The target was a fibronectin type-III domain-containing protein from an Acidobacteriota bacterium, and the sequence used may be one domain of it.

Target sequence: MWKRIAVLAMVLGLLTPFLPAQDETKVPNKPLDLKATRRYEGATAVAVLQWRDESDNELGFEVLRSDNNQEYRVVGMVGANTTRYEDKIGKYITGAFTYKVRAFNQAGKSEDSNVVSAWF

The site had two parts: a greasy N-terminal helix with the loop following it, and a face made of strands and neighbouring loops. The starting design was a 94-residue minibinder with three helices.

Starting binder: SELMEEFFRELMEIYKKYFERLLDFFENYDEDSEEGKEELKRILRDYHKDMMRLLQENLDKAEEEDEDEERDIFAELMRANMMQYSQAMRFVDQ

Predicted starting complex, target first:
Amino acid sequence: MWKRIAVLAMVLGLLTPFLPAQDETKVPNKPLDLKATRRYEGATAVAVLQWRDESDNELGFEVLRSDNNQEYRVVGMVGANTTRYEDKIGKYITGAFTYKVRAFNQAGKSEDSNVVSAWF
Amino acid sequence: SELMEEFFRELMEIYKKYFERLLDFFENYDEDSEEGKEELKRILRDYHKDMMRLLQENLDKAEEEDEDEERDIFAELMRANMMQYSQAMRFVDQ
């Protein structure tokens, strides 16, 4: 059955990521109320991020970090309806780590959340 | 690079695992039954979880090694995997 072939192709990555998109014409609403809490797991510095999901059409959220006011880069992603992320930065870390989060779907990415910092 | 070589090796192990699970599924289930649809969704969910874990681990390694290009590749693959997972789950429910 063609359904078997399509499933196999999707799982094995044989179909391109450009399969017909969902009927999404609007990017998600941005996350709000991003908060950061410091934590340690042994010597490992961990920033625990939480935010409010203001979207009902997101596929996920990407978490961006700036180390010491440098360029933001993606450090992790979570799926739809997930509003928490633990960033395991590393052992014996010092400095300022600044975060923002944005939602995404097939139409693109939301505006950025508010920015928060964690100092270690 | 050594990072990319290790990544492709682990990726091939995931592909082998889920290819074998899908072959076993097609042997033992009617994919149009409710039982089959639920089992297929479970396989897809497990595949998605394994892929996201591998991609997150390699994103972390690229970050530690200051490999900007590789970091961008893994982030793009993570987004692609989430989009593919959403499409695959919709397909199974049809």
């Amino acid at each position: 059955m063609w359904k078997r072939i399509a499933v196999l192709a999707m799982v094995l990555g044989l179909l391109t990521p450009f399969l017909p998109a969902q009927d999404e014409t609007k990017v998600p609403n941005k996350p709000l109320d991003l908060k950061a809490t410091r934590r340690y797991e042994g010597a490992t510095a961990v920033a625990v991020l939480q935010w409010r999901d203001e979207s009902d059409n997101e596929l996920g959220f990407e978490v961006l970090r700036s180390d010491n006011n440098q360029e933001y880069r993606v450090v992790g992603m979570v799926g739809a309806n997930t509003t928490r992320y633990e960033d395991k930065i590393g052992k014996y870390i010092t400095g300022a780590f600044t975060y923002k989060v944005r939602a995404f779907n097939q139409a693109g990415k939301s505006e950025d959340s508010n920015v928060v910092s964690a100092w270690f | 690079s050594e990072l990319m070589e290790e990544f492709f090796r682990e990726l091939m192990e995931i592909y082998k695992k889920y290819f074998e699970r899908l072959l076993d599924f097609f042997e033992n289930y009617d994919e149009d039954s409710e039982e089959g649809k639920e089992e297929l969704k479970r396989i897809l969910r497990d595949y998605h979880k394994d892929m996201m874990r591998l991609l997150q681990e390699n994103l972390d390694k690229a970050e530690e090694e200051d490999e900007d290009e590789e970091r961008d590749i893994f982030a793009e693959l993570m987004r692609a995997n989430m989009m593919q997972y959403s499409q695959a789950m919709r397909f199974v429910d049809q």

All structures and binding effects here are computed, and none was checked by experiment. Each trial was compared with the template, meaning the best design up to that point. Mutations are always in the binder, and target residues are labelled as such.

## Trial 1: Helices 1 and 2

The first variant was K16→L + L22→V + Y47→M + E63→R. K16 had no stable contact, L22 lay against target V7, L8 and V11, and Y47 packed on target V11 and hydrogen-bonded to its backbone. E63 formed salt bridges with target R65 and R73 but sat near target D67.

Computed binding went up, and this became the template. L16 remained uninvolved, V22 kept target L8 and V11, and M47 kept the packing without the hydrogen bond. R63 lost both bridges and sat near the like-charged target R65. Meanwhile, binder D68 paired with target R73, and binder I43 and L44 reached target V11. Those gains may have outweighed the losses, but no single mutation can be credited.

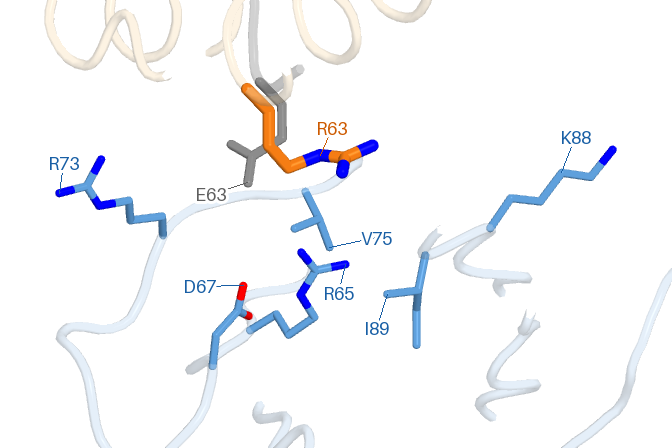
E63→R near target R65, D67 and R73, with the old side chain gray, the new one orange and target residues blue. In every panel, a dashed line is a polar contact in that particular model; the description keeps to bonds found in a majority of the models.

## Trial 2: Position 90

R90→W replaced a helix 3 arginine that had no lasting target contact. It was predicted to be harmless, and the template stayed. The tryptophan rested on target Q22, but a large ring against a polar loop residue probably offered little useful burial.

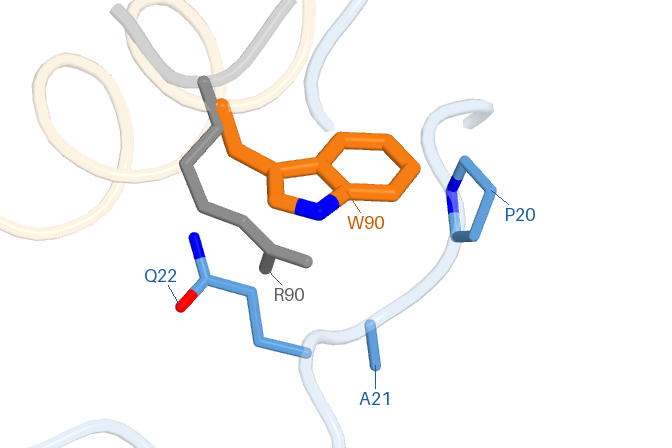
R90→W beside target P20, A21 and Q22.

## Trial 3: Position 82

M82→I changed a helix 3 residue that packed on target M77, V78 and F104. Computed binding went up, so the mutation was carried forward. I82 kept target M77 and F104 and traded V78 for L59, while binder Q56 gained a hydrogen bond to target Y85. A compact, less flexible side chain may fit this hydrophobic patch better than methionine.

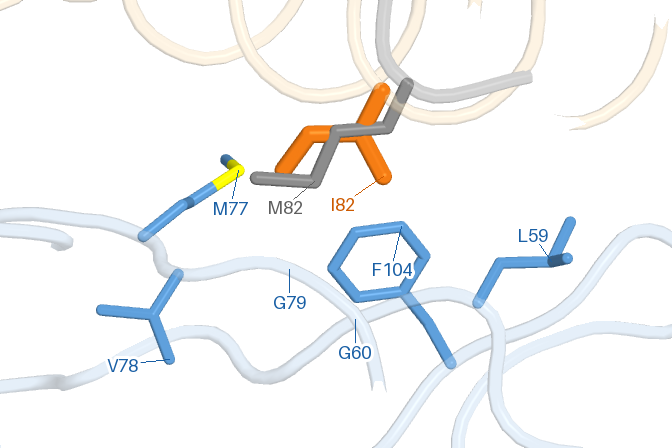
M82→I among target L59, M77, V78 and F104.

## Trial 4: Positions 19, 31, 60 and 79

Next came F19→L + E31→R + D60→N + R79→A. F19 contacted target L8, E31 touched target K3 and bridged to R4, and D60 grazed target V75. R79 lay on target M77 and F104, bridging to E62 and sitting close to K109.

The set was predicted to be very harmful and was dropped. L19 and N60 kept their contacts, and A79 still touched the hydrophobic pair, but both salt bridges vanished. R31 also put positive charge near the basic start of the target helix. Either charge change could have been responsible.

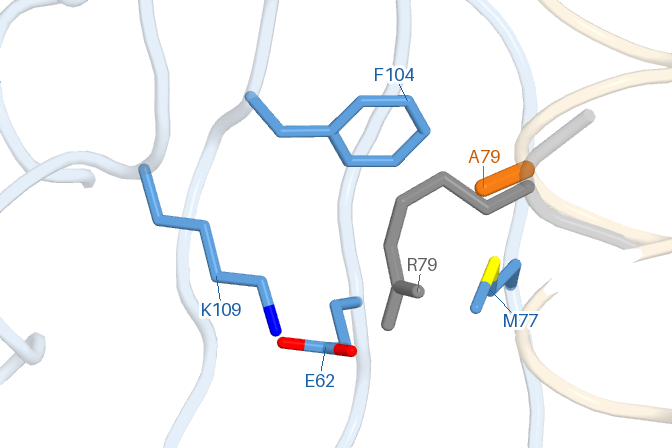
R79→A with target E62, M77, F104 and K109.

## Trial 5: Position 87

Q87→A shortened a side chain that only brushed target T16, L19 and Q106. Computed binding held steady, and the template was retained. A87 packed on target L19, so the glutamine seemed dispensable. Binder R79 lost its bridge to target E62 here, hinting that this bridge alone did not explain trial 4.

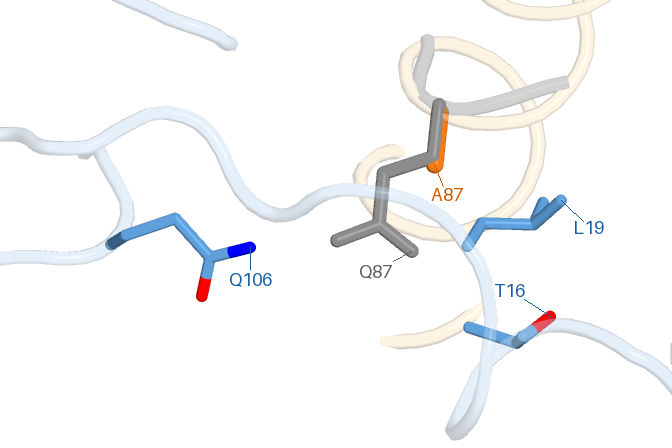
Q87→A near target T16, L19 and Q106.

## Trial 6: Positions 88 and 91

In A88→G + F91→L, both original residues sat on target M10, and F91 also reached target L19. Computed binding went down sharply, and the pair was discarded. The variant could not be placed reliably on the target, so its contacts were unknown. Glycine might have loosened helix 3, but the mutations were not separated.

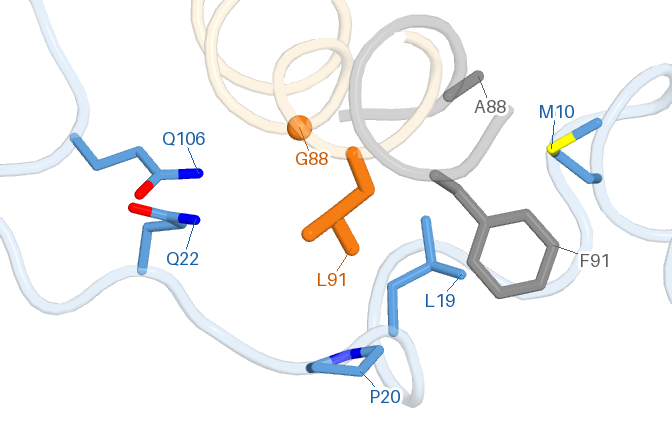
A88→G + F91→L near target M10 and L19, with the variant laid onto the earlier design's pose.

## Trial 7: Positions 86 and 90

S86→M + R90→Q altered a serine just within reach of target L59 and an arginine now hydrogen-bonded to target Q22. The pair was predicted to be harmful and was not kept. Q90 preserved the hydrogen bond and M86 packed on target L59. However, binder I82 lost that leucine and binder Q56 lost target Y85, suggesting that the methionine may have displaced its neighbours.

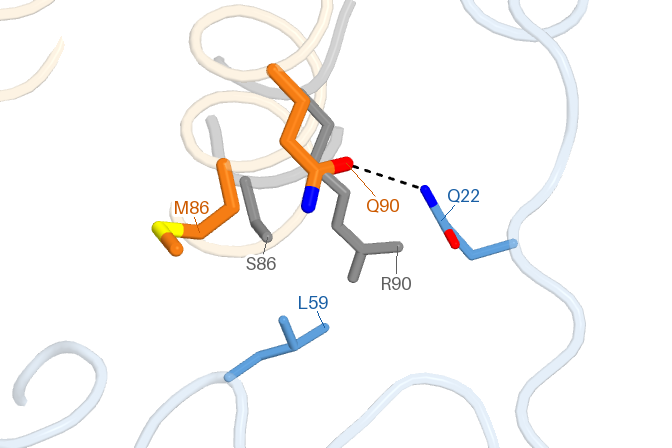
S86→M + R90→Q with target L59 and Q22.

## Trial 8: Positions 68 and 75

D68→M + A75→M replaced the salt-bridge partner of target R73 and an alanine resting on target V74. Computed binding went down a long way, leaving the template unchanged. M68 found no regular partner. M75 still touched target V74, but binder Q56 and L59 both lost target V75. The missing bridge or extra bulk against the strand could each explain this.

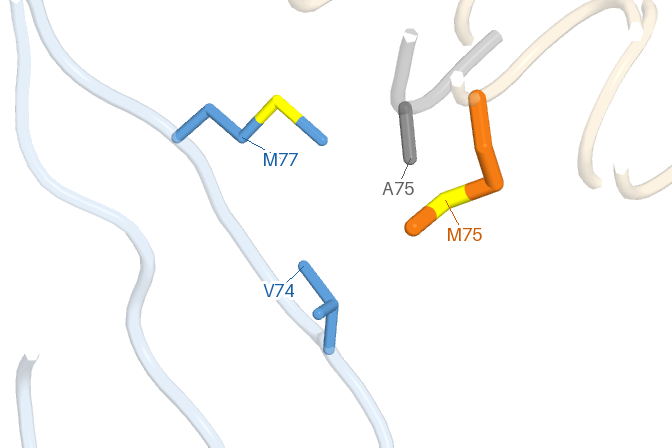
A75→M beside target V74 and M77.

## Trial 9: Positions 65 and 83

E65→R + M83→L combined a helix 2 position that had no consistent contact with a methionine touching target L59 and Q106. This was predicted to be helpful and became the template.

R65 stayed clear of the target, while L83 added target F104 and N105. Binder D72 also bridged to target R73, and binder R71 hydrogen-bonded to the backbone of target V74. A better fit for leucine is the likelier explanation, although an indirect effect of the charge swap remains possible.

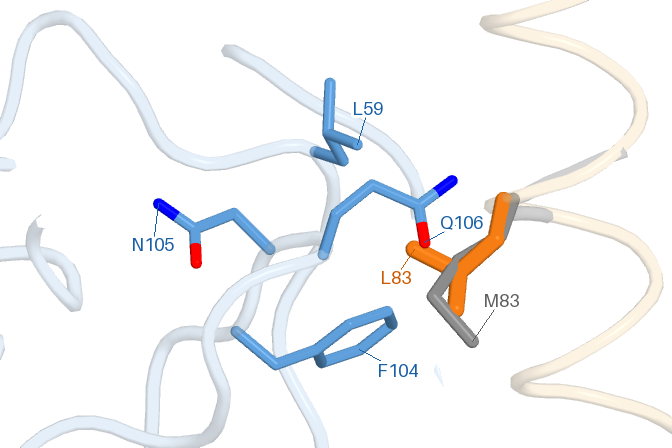
M83→L among target L59, F104, N105 and Q106.

## Trial 10: Positions 31, 59, 75 and 83

This trial made E31→R + L59→K + A75→P + L83→I. E31 engaged target K3 and R4, binder L59 packed on target V75, and A75 on target V74. L83 contacted target L59, F104, N105 and Q106.

Computed binding went down steeply, and all four were dropped. K59 gained a hydrogen bond to the backbone of target V75, but R31 again lost the bridge and I83 lost target N105. P75 still touched target V74, yet binder D68 came away from target R73. Proline may have distorted helix 3, though there were several suspects.

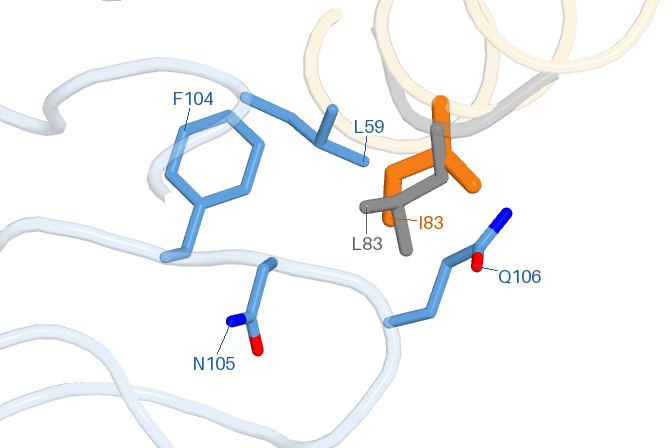
L83→I with target L59, F104, N105 and Q106.

## Trial 11: Position 91

F91→A removed a ring that lay on target M10. The mutation was predicted to be harmless, and the template stayed. A91 only skimmed target M10 and L19, so the ring apparently contributed little. That points toward glycine as the problem in trial 6, without proving it.

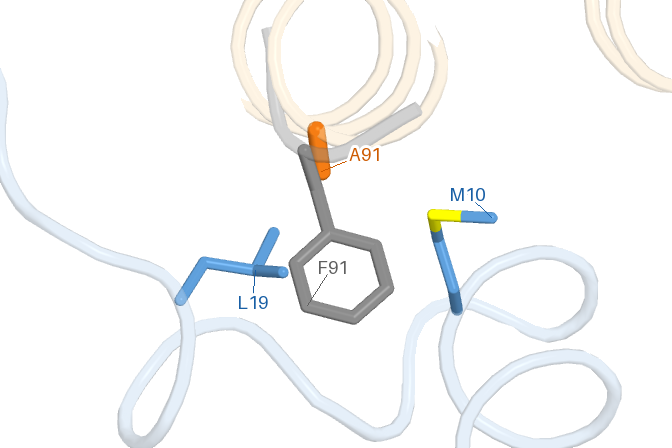
F91→A near target M10 and L19.

## Trial 12: Positions 87 and 92

Q87→A + V92→A trimmed residues that packed on target T16 and L19, and on target M10, respectively. Computed binding was about level, so neither was adopted. A87 kept target L19 while A92 lost contact. The end of helix 3 again seemed tolerant of alanine.

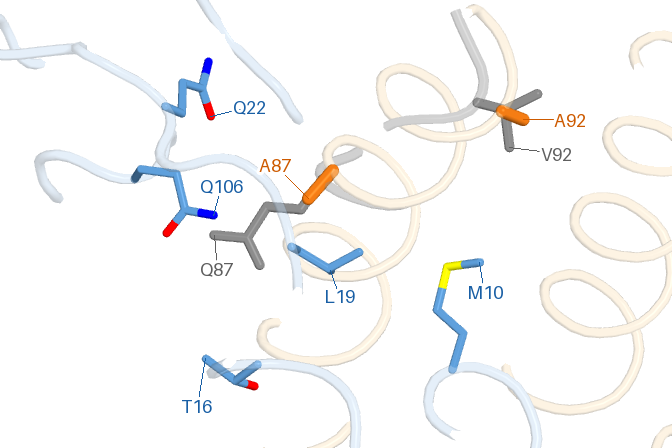
Q87→A + V92→A near target M10, T16 and L19.

## Trial 13: Positions 40 and 79

Before L40→V + R79→Y, the leucine touched target V7, and the arginine bridged to target E62 while lying along M77, F104 and K109. The combination was predicted to be strongly harmful and was set aside.

V40 kept its contact. Y79 held target M77 and F104 but lost E62 and K109, and binder L83 lost target L59 and N105. As in trial 4, a long, flexible arginine may have been hard to replace, though position 79 was never changed alone.

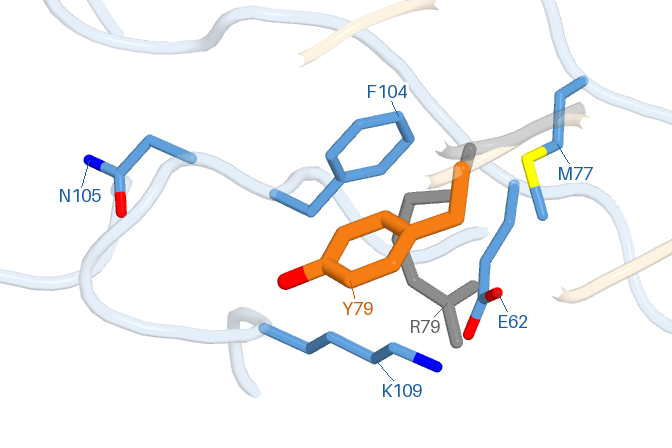
R79→Y with target E62, M77, F104 and K109.

## Trial 14: Positions 78 and 82

M78→L + I82→M changed two residues on target M77, with I82 also touching target L59 and F104. Computed binding went down substantially, and the template stood. L78 still met target M77, while M82 swapped target L59 for V78 and G79. Undoing trial 3 probably accounted for some of the loss, and leucine at 78 may have added to it.

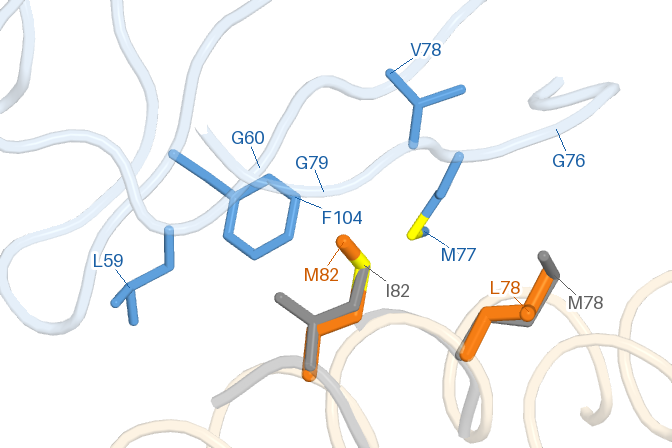
M78→L + I82→M around target L59, M77, V78 and F104.

## Trial 15: Positions 29, 75, 87 and 88

The mutations were Y29→R + A75→T + Q87→M + A88→Q. Y29 grazed target R4, A75 sat on target V74, Q87 on target T16 and L19, and A88 on target M10.

They were predicted to be harmful and were not kept. R29 had no stable contact, the others kept their partners, and Q88 added a hydrogen bond to the backbone of target M10. Binder D32 lost its bridge to target K3, so added positive charge in the loop may have hurt, as may the two enlarged alanine positions.

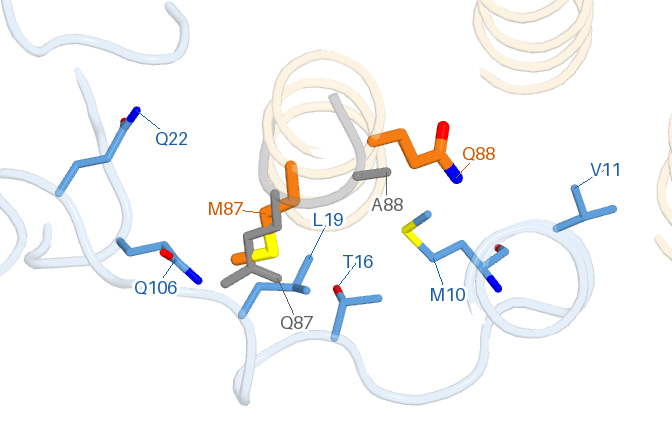
Q87→M + A88→Q near target M10, T16 and L19.

## Trial 16: Positions 18 and 71

Y18→N + R71→Q replaced a tyrosine in marginal contact with target V11 and L12, and an arginine pressed against target R73 while hydrogen-bonding to the backbone of target V74. Computed binding went up, making this the template.

N18 and Q71 only brushed target V11 and R73, respectively. Helix 1 gained packing on target V7, L12 and G13. Relief of arginine–arginine repulsion is a plausible reason, as is the resettling of helix 1.

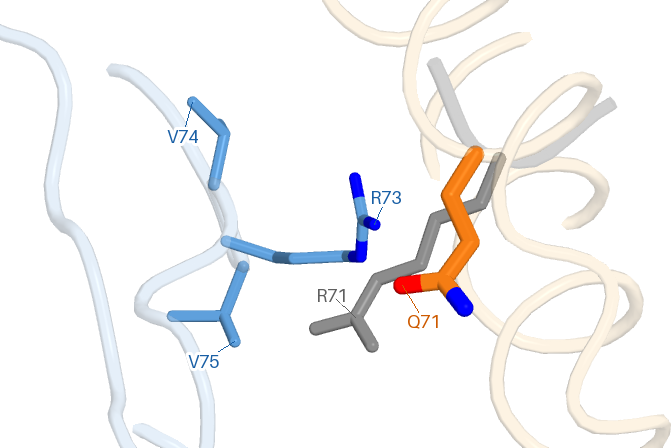
R71→Q beside target R73, V74 and V75.

## Trial 17: Position 86

S86→L enlarged a serine that now packed on target L59. It was predicted to be very harmful and was rejected. L86 touched the same leucine, while binder L83 lost target N105. The contacts hardly explain so large a loss, but together with trial 7 it suggests little room here.

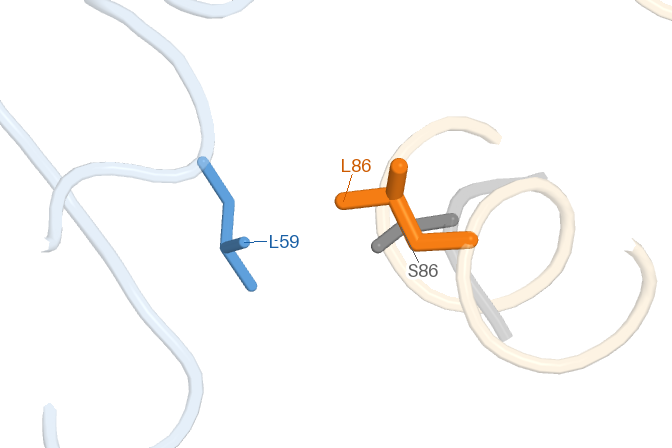
S86→L against target L59.

## Trial 18: Position 31

E31→D shortened the loop residue that contacted target K3 and bridged to R4. Computed binding was essentially unchanged, and E31 stayed. D31 lost target K3 but kept the bridge, so charge probably mattered more than length.

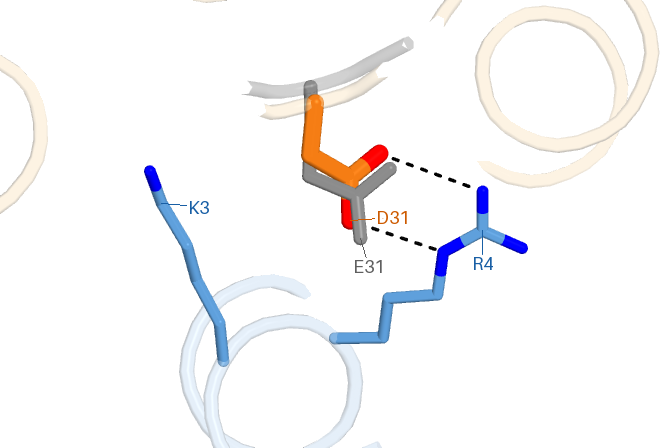
E31→D with target K3 and R4.

## What the predictions favor

The best design came from trial 16 and carried K16→L + Y18→N + L22→V + Y47→M + E63→R + E65→R + R71→Q + M82→I + M83→L. Its computed binding was far above the start, and its interface was modelled with confidence.

Final binder: SELMEEFFRELMEIYLKNFERVLDFFENYDEDSEEGKEELKRILRDMHKDMMRLLQENLDKARERDEDEEQDIFAELMRANILQYSQAMRFVDQ

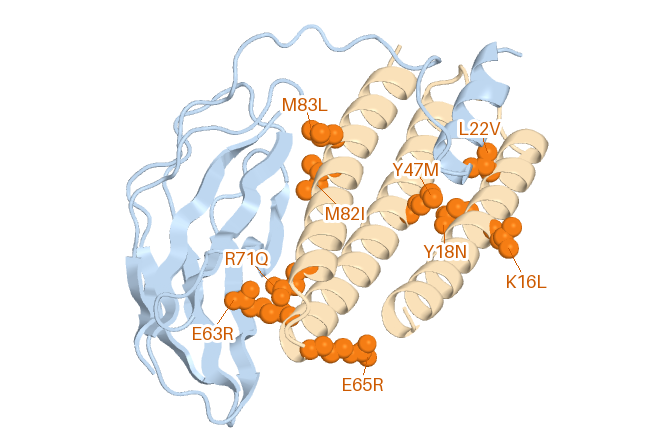
The whole final complex, with the target pale blue, the binder pale orange and side chains that differ from the start as orange spheres.

Along the target helix, the predictions favored hydrophobic cover for V7, L8, V11 and L12, supplied by binder Y15, F19, V22, F26, L40 and M47. Target K3 and R4 were met by acids at binder 31 and 32. Target R73 likewise paired with binder D68 and D72, with neutral Q71 alongside.

On the target patch of L59, M77 and F104, the favored arrangement was binder M78, R79, I82 and L83, flanked by small A75 and S86. The single-mutation evidence was clearest for isoleucine over methionine at 82 and serine over leucine at 86. Binder positions 87, 90, 91 and 92 were more forgiving.

The predictions argued most directly against bulk at binder 86. From combined mutations only, they also cautioned against arginine at 29 or 31, replacing D68, R79 or A75, and putting glycine at 88.